The target was Craniofacial development protein 2-like from Sitophilus oryzae, possibly a single domain of it: METEDQKLNIVSVYSPEDNKPKQERESFYDQLQNTIQSLPSDQQILILGDFNARIGNQIIPGIKQRFNENVLNDNGELMIDLCRFNELRINNTFYDHKEQHKFTFSNTRGHRSTIDYIVTNRYIHPLQILDIRTLNSADVGSDHSLLLAKIKLKFKPHKKLGQATQEVKINIESLWDLSIK

The starting binder was a 124-residue nanobody: QVQLQESGGGLVQAGGSLRLSCATSTHLSDDYDLAWFRQAPGKEREFVAVLISRLKRTDYANSVKNRFTISRDNAKNTVYLQMNSLKPEDTAVYYCAAVGRGGGLYYPEDYDNWGQGTQVTVSS

A model of the two together, with the target as the first chain:
Amino acid sequence: METEDQKLNIVSVYSPEDNKPKQERESFYDQLQNTIQSLPSDQQILILGDFNARIGNQIIPGIKQRFNENVLNDNGELMIDLCRFNELRINNTFYDHKEQHKFTFSNTRGHRSTIDYIVTNRYIHPLQILDIRTLNSADVGSDHSLLLAKIKLKFKPHKKLGQATQEVKINIESLWDLSIK
Amino acid sequence: QVQLQESGGGLVQAGGSLRLSCATSTHLSDDYDLAWFRQAPGKEREFVAVLISRLKRTDYANSVKNRFTISRDNAKNTVYLQMNSLKPEDTAVYYCAAVGRGGGLYYPEDYDNWGQGTQVTVSS
């Protein structure tokens, strides 16, 4: 039997674009809510991927910070409310990087936005999120940039009494790059 | 800026029902989230129920789940708390609260607008 405090639940998302019908976009966020509620409420939850949501830069304590673009779209409002309801933190906004490291999307007309996020619940403490940035070193053949997140995860040590909690780092590259030490 | 006034409190026997009303001074847009909190004597104000308008979702404290229902009537500018199967432990002053695109939802400090409170007393 695994201990509940060692489990990490990862949810990958791909939201409908902002130009899709309102009902389709709302259905996605409703399904995401149902998925979150199906998970054990006392476990680590990491939600990541393309939310197709522009969440602005207004500070919402515990949820988002100001280090983000200043555009808020309708999907962004849905995403923020989902995070408020579930007490989720949108980690990208907590890291003050230059603009080339904040945007995750660029269209063929050169318009840039942030629509890809790393979202965590309260069982992943903010101090465990070491850094989040986009990587601009090369064109990767996509209208999305690579998103790197450095996360310290906690695991119980093997059966040795008195040992400190073992520290594990996970790096996310190409949206899904994970490493466990 | 937004004024809230609760009504419908009173004395009720255990197992009974009450419906609290919260009149708002003006129409609140769907950007406002609505909640009920309560405060028993000598205790801190605690979360009871929330309605997240844009998501059309509700949440409740564990102690009141399946007994209480939060709702709103936009035509009447009123928020309700239907309280069924009342227990003596539900005795408290009940407060209506609202926040326009605020931060969290579950703590008193998350809300900018409060009513004056209405007393609910549940006798055994």

Everything described here, structures and outcomes alike, was predicted rather than measured. Residues are numbered sequentially along each chain, without an antibody numbering scheme.

The site was largely helical. One stretch of the target presented acidic Glu77 and Asp81, basic Arg84, and hydrophobic Leu78, Leu82 and Phe85. Another supplied Tyr29, Asp30, Gln33, Asn34 and Gln37, while loops contributed Leu72, Glu87 and several residues from Gln58 to Ile63. The starting binder met both helical stretches with its CDR2 loop and approached the target's Arg84 with CDR1 and CDR3. Each candidate carried one mutation of the working design, the best binder up to that point.

Judged against the starting binder, alanine in place of Leu55 in CDR2 diminished predicted binding. The leucine had rested against the target's Asp81 and Leu82, whereas the candidate could not be placed reliably. Alanine's single methyl group probably left that surface uncovered, and leucine was kept.

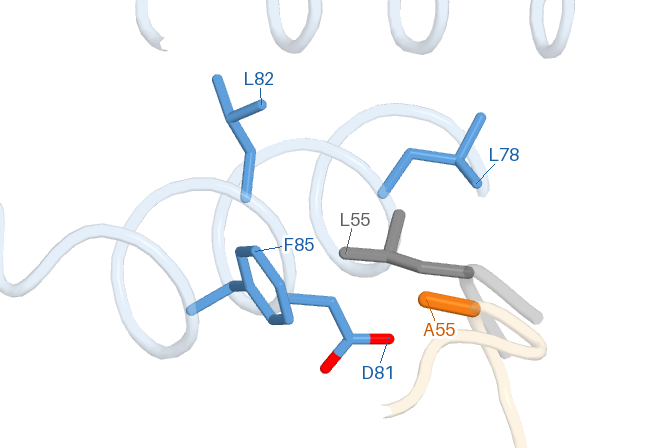
Alanine (orange) in place of Leu55 (gray), with the target's Leu78, Asp81, Leu82 and Phe85 in blue. These views use one predicted model apiece and draw its polar contacts as dashes; the text goes by what most predictions agree on, which may be fewer bonds.

Predicted affinity with valine in place of Leu105 in CDR3 turned out lower. Leucine had lain against the target's Arg84, and with valine no convincing complex emerged. Both are hydrophobic, but valine is shorter and branches nearer the backbone, so it may have lacked the reach. Leu105 stayed.

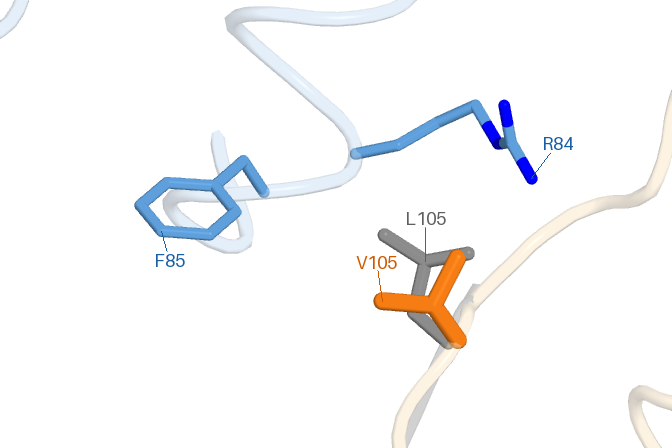
Valine in place of Leu105, beside the target's Arg84 and Phe85.

Relative to the working design, threonine in place of Arg101 in CDR3 weakened the modelled association. Arginine had pressed against the target's Glu77 and formed a salt bridge with it. The candidate's placement was uncertain, but a short, neutral side chain could presumably replace neither arginine's reach nor its charge. The mutation was dropped.

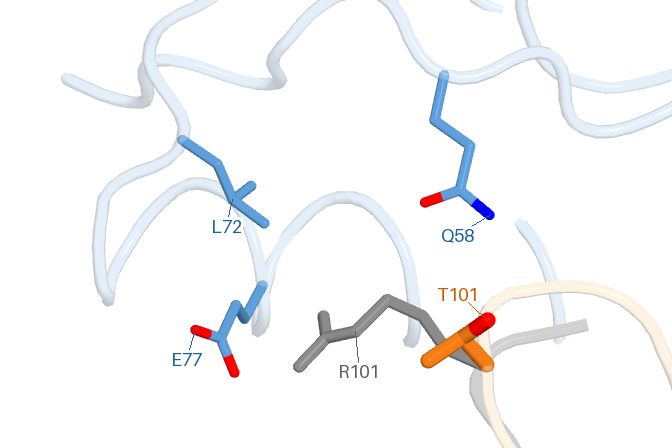
Threonine in place of Arg101, overlaid on the earlier complex near the target's Gln58, Leu72 and Glu77.

Aspartate in place of Tyr106 in CDR3 was predicted to compromise binding. Tyrosine had hydrogen-bonded to the target's backbone at Phe85 and leaned on its Glu87. The candidate had no dependable binding mode, plausibly because it traded a ring and a hydrogen-bond donor for a negative charge beside that glutamate. Tyrosine was retained.

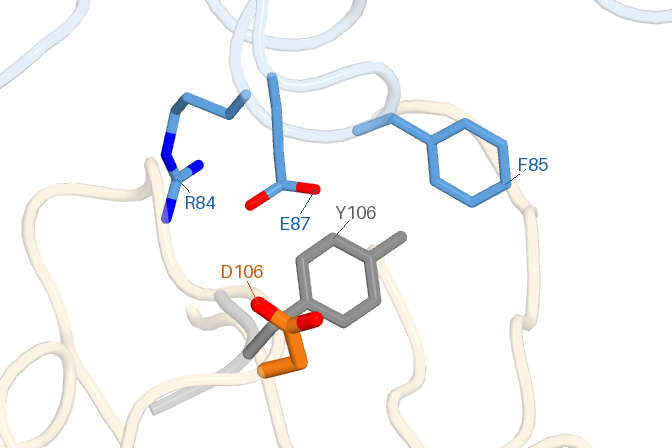
Aspartate in place of Tyr106, overlaid on the earlier complex near the target's Arg84, Phe85 and Glu87.

For computed binding, phenylalanine in place of Leu55 was beneficial. The ring kept leucine's contacts with the target's Asp81 and Leu82 and added Gln33 and Phe85, apparently filling the space between the helical stretches more fully. Elsewhere, the binder's Asp33 no longer sat near the like charge of the target's Asp81, though its Arg101 stopped pressing against the target's Glu77. This candidate became the working design.

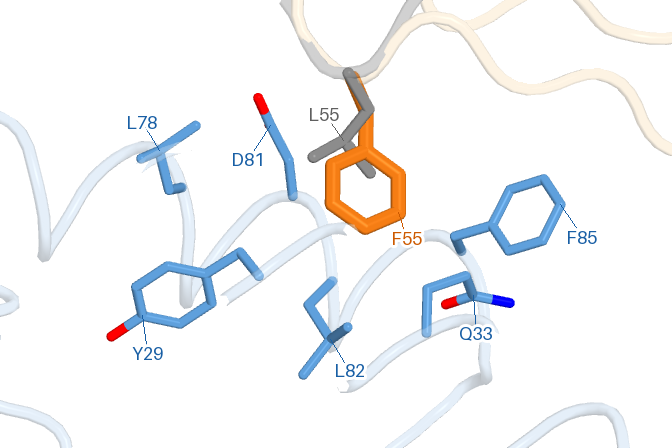
Phenylalanine in place of Leu55, among the target's Tyr29, Gln33, Leu78, Asp81, Leu82 and Phe85.

The candidate with tryptophan in place of Phe55 was predicted to engage the target about as strongly as the working design did. Tryptophan kept the same neighbours and added a hydrogen bond to the target's Asp30. However, the binder's Arg54 lost its salt bridge to the target's Asp81, and its Arg57 lost a hydrogen bond to the target's Asn34. Gains and losses may have cancelled, and phenylalanine stayed.

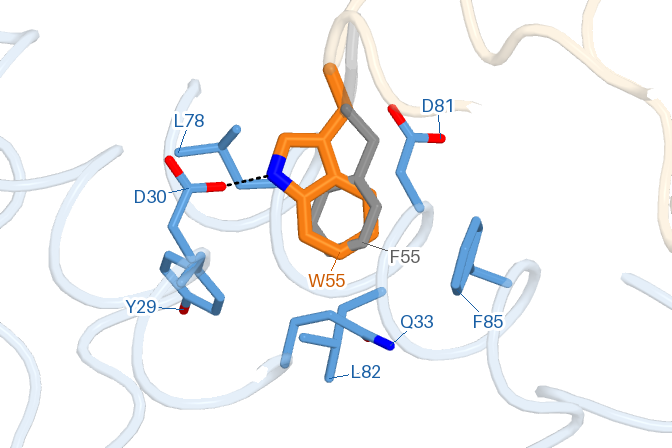
Tryptophan in place of Phe55, with target residues including Asp30, Gln33, Asp81, Leu82 and Phe85.

Judged against the working design, leucine in place of Arg54 in CDR2 greatly diminished predicted binding. Arginine had formed salt bridges with both Glu77 and Asp81 of the target, about one helical turn apart. The candidate found no clear position, probably because leucine offered that acidic patch no countercharge. Arg54 was kept.

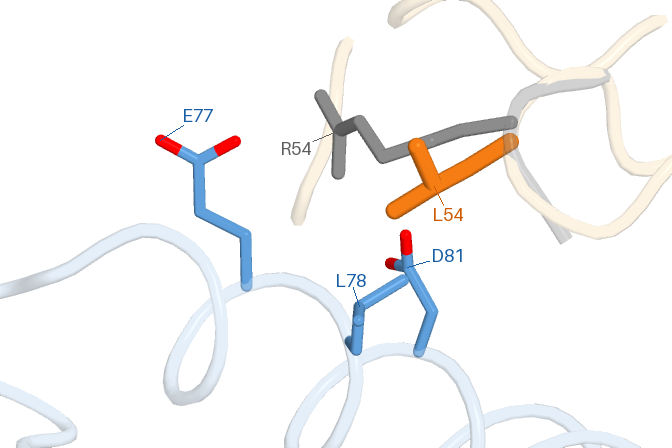
Leucine in place of Arg54, near the target's Glu77, Leu78 and Asp81.

Computed affinity with lysine in place of Ile52 in CDR2 came out far lower. Isoleucine had sat against the target's Asp81 and Phe85, while the candidate gave no trustworthy arrangement. A nearby aspartate might seem to invite lysine, but the cost of burying a charge beside the phenylalanine may have outweighed any attraction. The mutation was discarded.

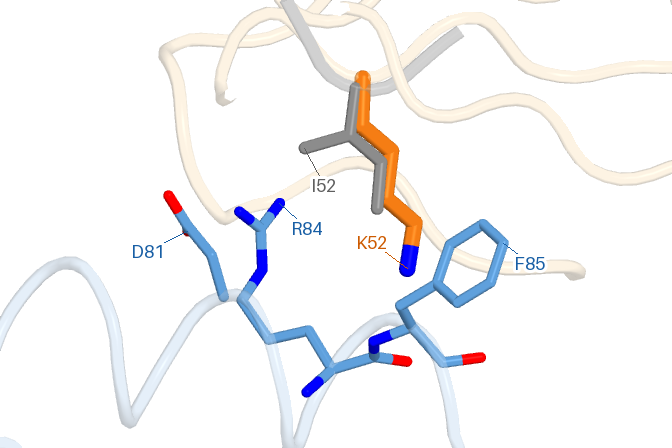
Lysine in place of Ile52, overlaid on the earlier complex near the target's Asp81, Arg84 and Phe85.

Relative to the working design, leucine in place of Ile52 strengthened the predicted association. It touched the same target residues, Asp81 and Phe85. Meanwhile the target's Asp81 lost its salt bridge with the binder's Arg54 and again lay near the binder's Asp33, and the target's Arg84 lost a hydrogen bond to the binder's Gly102 backbone. These contacts did not explain the gain, although leucine's different branching may have fitted better. Leu52 was carried forward.

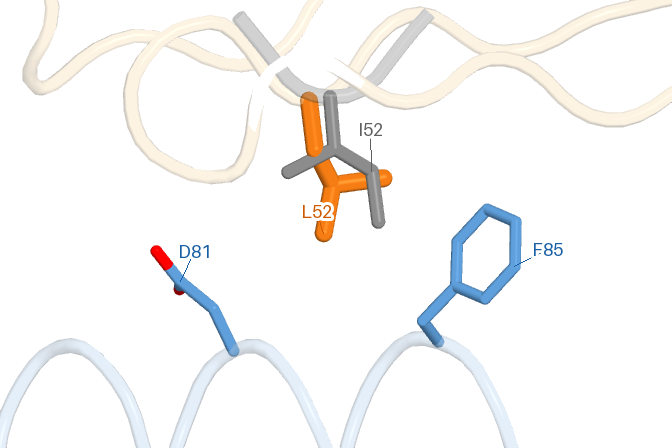
Leucine in place of Ile52, beside the target's Asp81 and Phe85.

Glutamate in place of Asp59 in CDR2 was expected to compromise binding severely. Aspartate had rested on the target's Phe85, and the candidate could not be positioned with any certainty. Since the charge was unchanged, the extra methylene group was the likely difficulty. Aspartate remained.

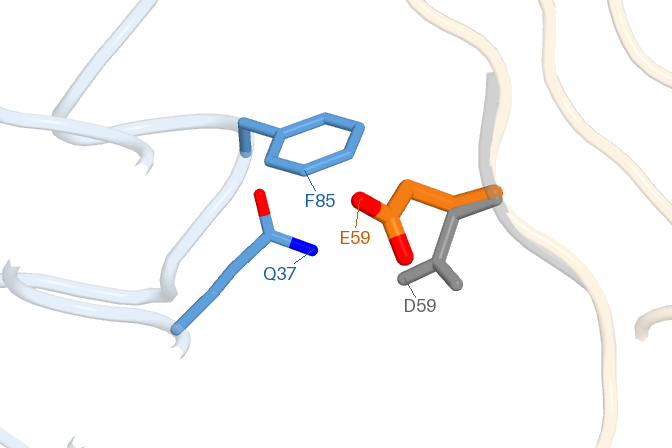
Glutamate in place of Asp59, overlaid on the earlier complex near the target's Gln37 and Phe85.

For predicted binding, asparagine in place of Gly102 in CDR3 was beneficial. Glycine had only grazed the target's Ile60, whereas asparagine settled against its Gln58, a plausible partner for a polar amide. The binder's Gly100 also gained a backbone hydrogen bond to the target's Arg84, and its Asp31 no longer lay near the like-charged Glu77 of the target. Any of these changes could have helped, and Asn102 joined the working design.

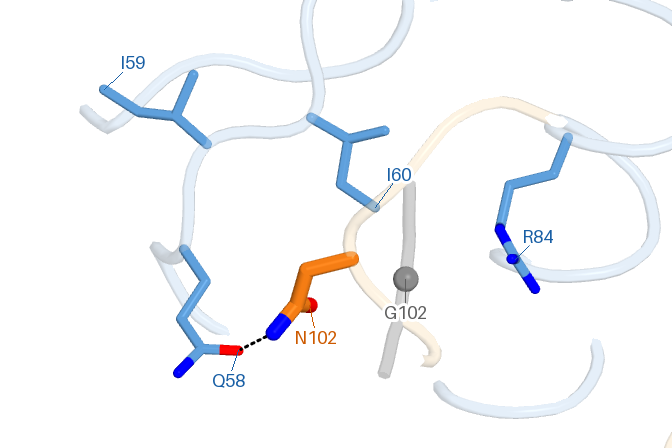
Asparagine in place of Gly102, with the target's Gln58, Ile59, Ile60 and Arg84.

The candidate with valine in place of Asp59 was modelled as engaging the target less strongly than the working design did. Valine lay against the target's Phe85 just as aspartate had, so the contacts left the loss unexplained. Together with the glutamate result, it suggested that both aspartate's size and its polarity mattered. Asp59 was kept.

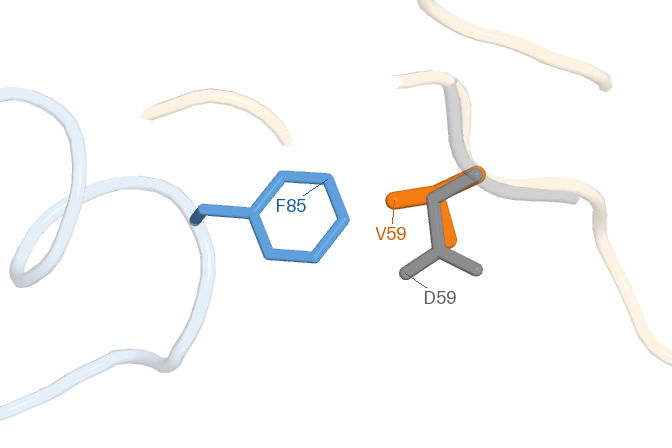
Valine in place of Asp59, beside the target's Phe85.

Judged against the working design, alanine in place of Gly104 in CDR3 sharply diminished computed binding. Glycine had only brushed the target's Ile60, and the candidate's binding mode was unresolved. So faint a contact could not account for so large a loss. The mutation was not adopted.

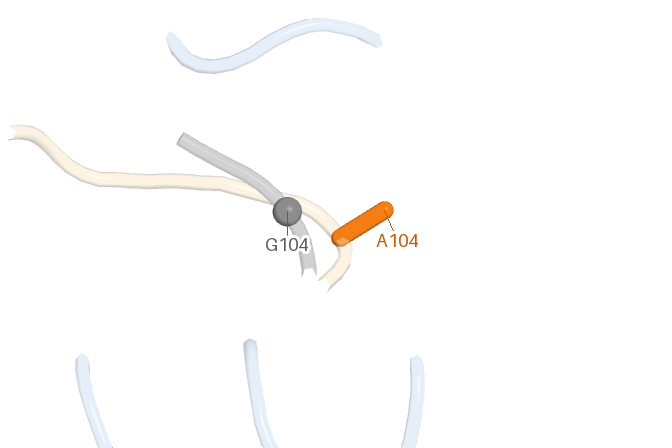
Alanine in place of Gly104, overlaid on the earlier complex, with no target residue close enough to draw.

Predicted affinity with arginine in place of Gly104 turned out higher. Where glycine had skimmed the target's Ile60, arginine lay against its Pro61. The binder's Arg54 and Leu105 gained contacts with the target's Leu78 and Phe85, respectively, although its Asp31 again approached the target's Glu77. The position therefore did not require glycine, and a long side chain may have reached a surface that alanine could not. Arg104 was carried forward.

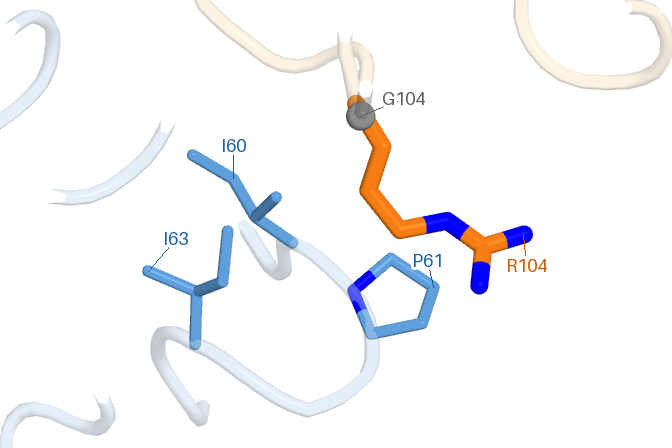
Arginine in place of Gly104, near the target's Ile60, Pro61 and Ile63.

Relative to the working design, methionine in place of Arg104 weakened the predicted association. Methionine met the target's Ile63 instead of Pro61. The binder's Asn102 shifted from the target's Gln58 to Ile60, and its Arg101 lost contact with the target's Leu72. Length alone seemed insufficient, and arginine's charged tip may have helped to position the loop. Arginine stayed.

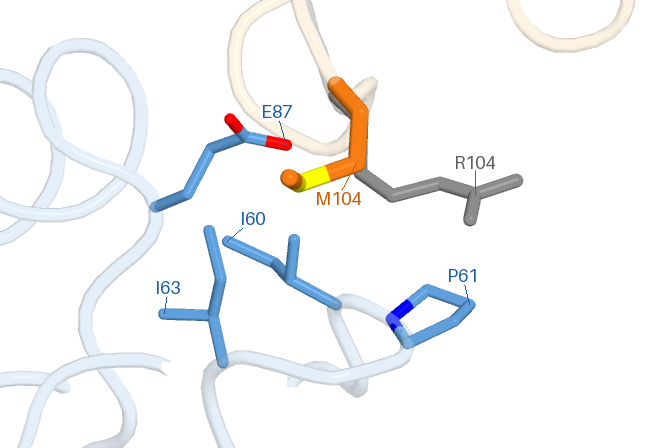
Methionine in place of Arg104, with the target's Ile60, Pro61, Ile63 and Glu87.

The best design overall combined leucine in place of Ile52, phenylalanine in place of Leu55, asparagine in place of Gly102 and arginine in place of Gly104. It was predicted to bind far better than the starting nanobody, and its interface was modelled with confidence.

Its sequence was: QVQLQESGGGLVQAGGSLRLSCATSTHLSDDYDLAWFRQAPGKEREFVAVLLSRFKRTDYANSVKNRFTISRDNAKNTVYLQMNSLKPEDTAVYYCAAVGRNGRLYYPEDYDNWGQGTQVTVSS

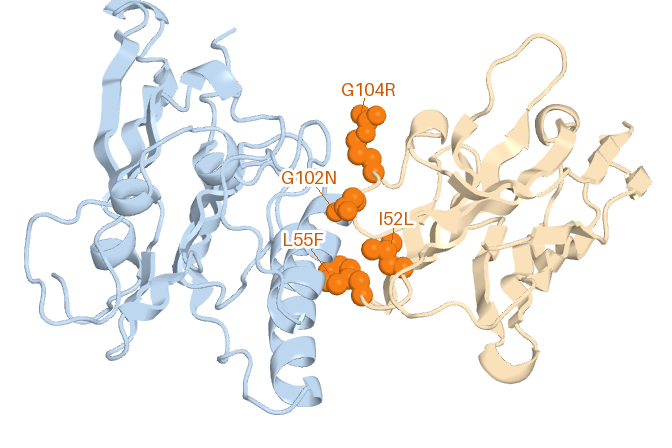
The whole final complex, with the target in pale blue, the binder in pale orange and the side chains that differ from the start as orange spheres.

Taken together, the predictions favoured a binder that covered the target's Leu82 and Phe85 with well-fitted hydrophobic groups while pairing the charges around them. In CDR2, that meant leucine at 52, arginine at 54 facing the target's Glu77 and Asp81, aspartate at 59, and an aromatic ring at 55, where tryptophan offered no advantage over phenylalanine. The binder's Arg57, never mutated, supplied polar links to the target's Asp30, Asn34 and Gln37.

In CDR3, the favoured design made backbone hydrogen bonds to the target's Arg84 and set Leu105 and Tyr106 against the target's Arg84, Phe85 and Glu87. Its Arg101, Asn102 and Arg104 reached the target's loops at Leu72, Gln58 and Pro61, respectively. The predictions argued against shortening the binder's side chains at 55, 101 or 105, removing the charge at 54, or introducing lysine at 52, glutamate or valine at 59, alanine or methionine at 104, or aspartate at 106.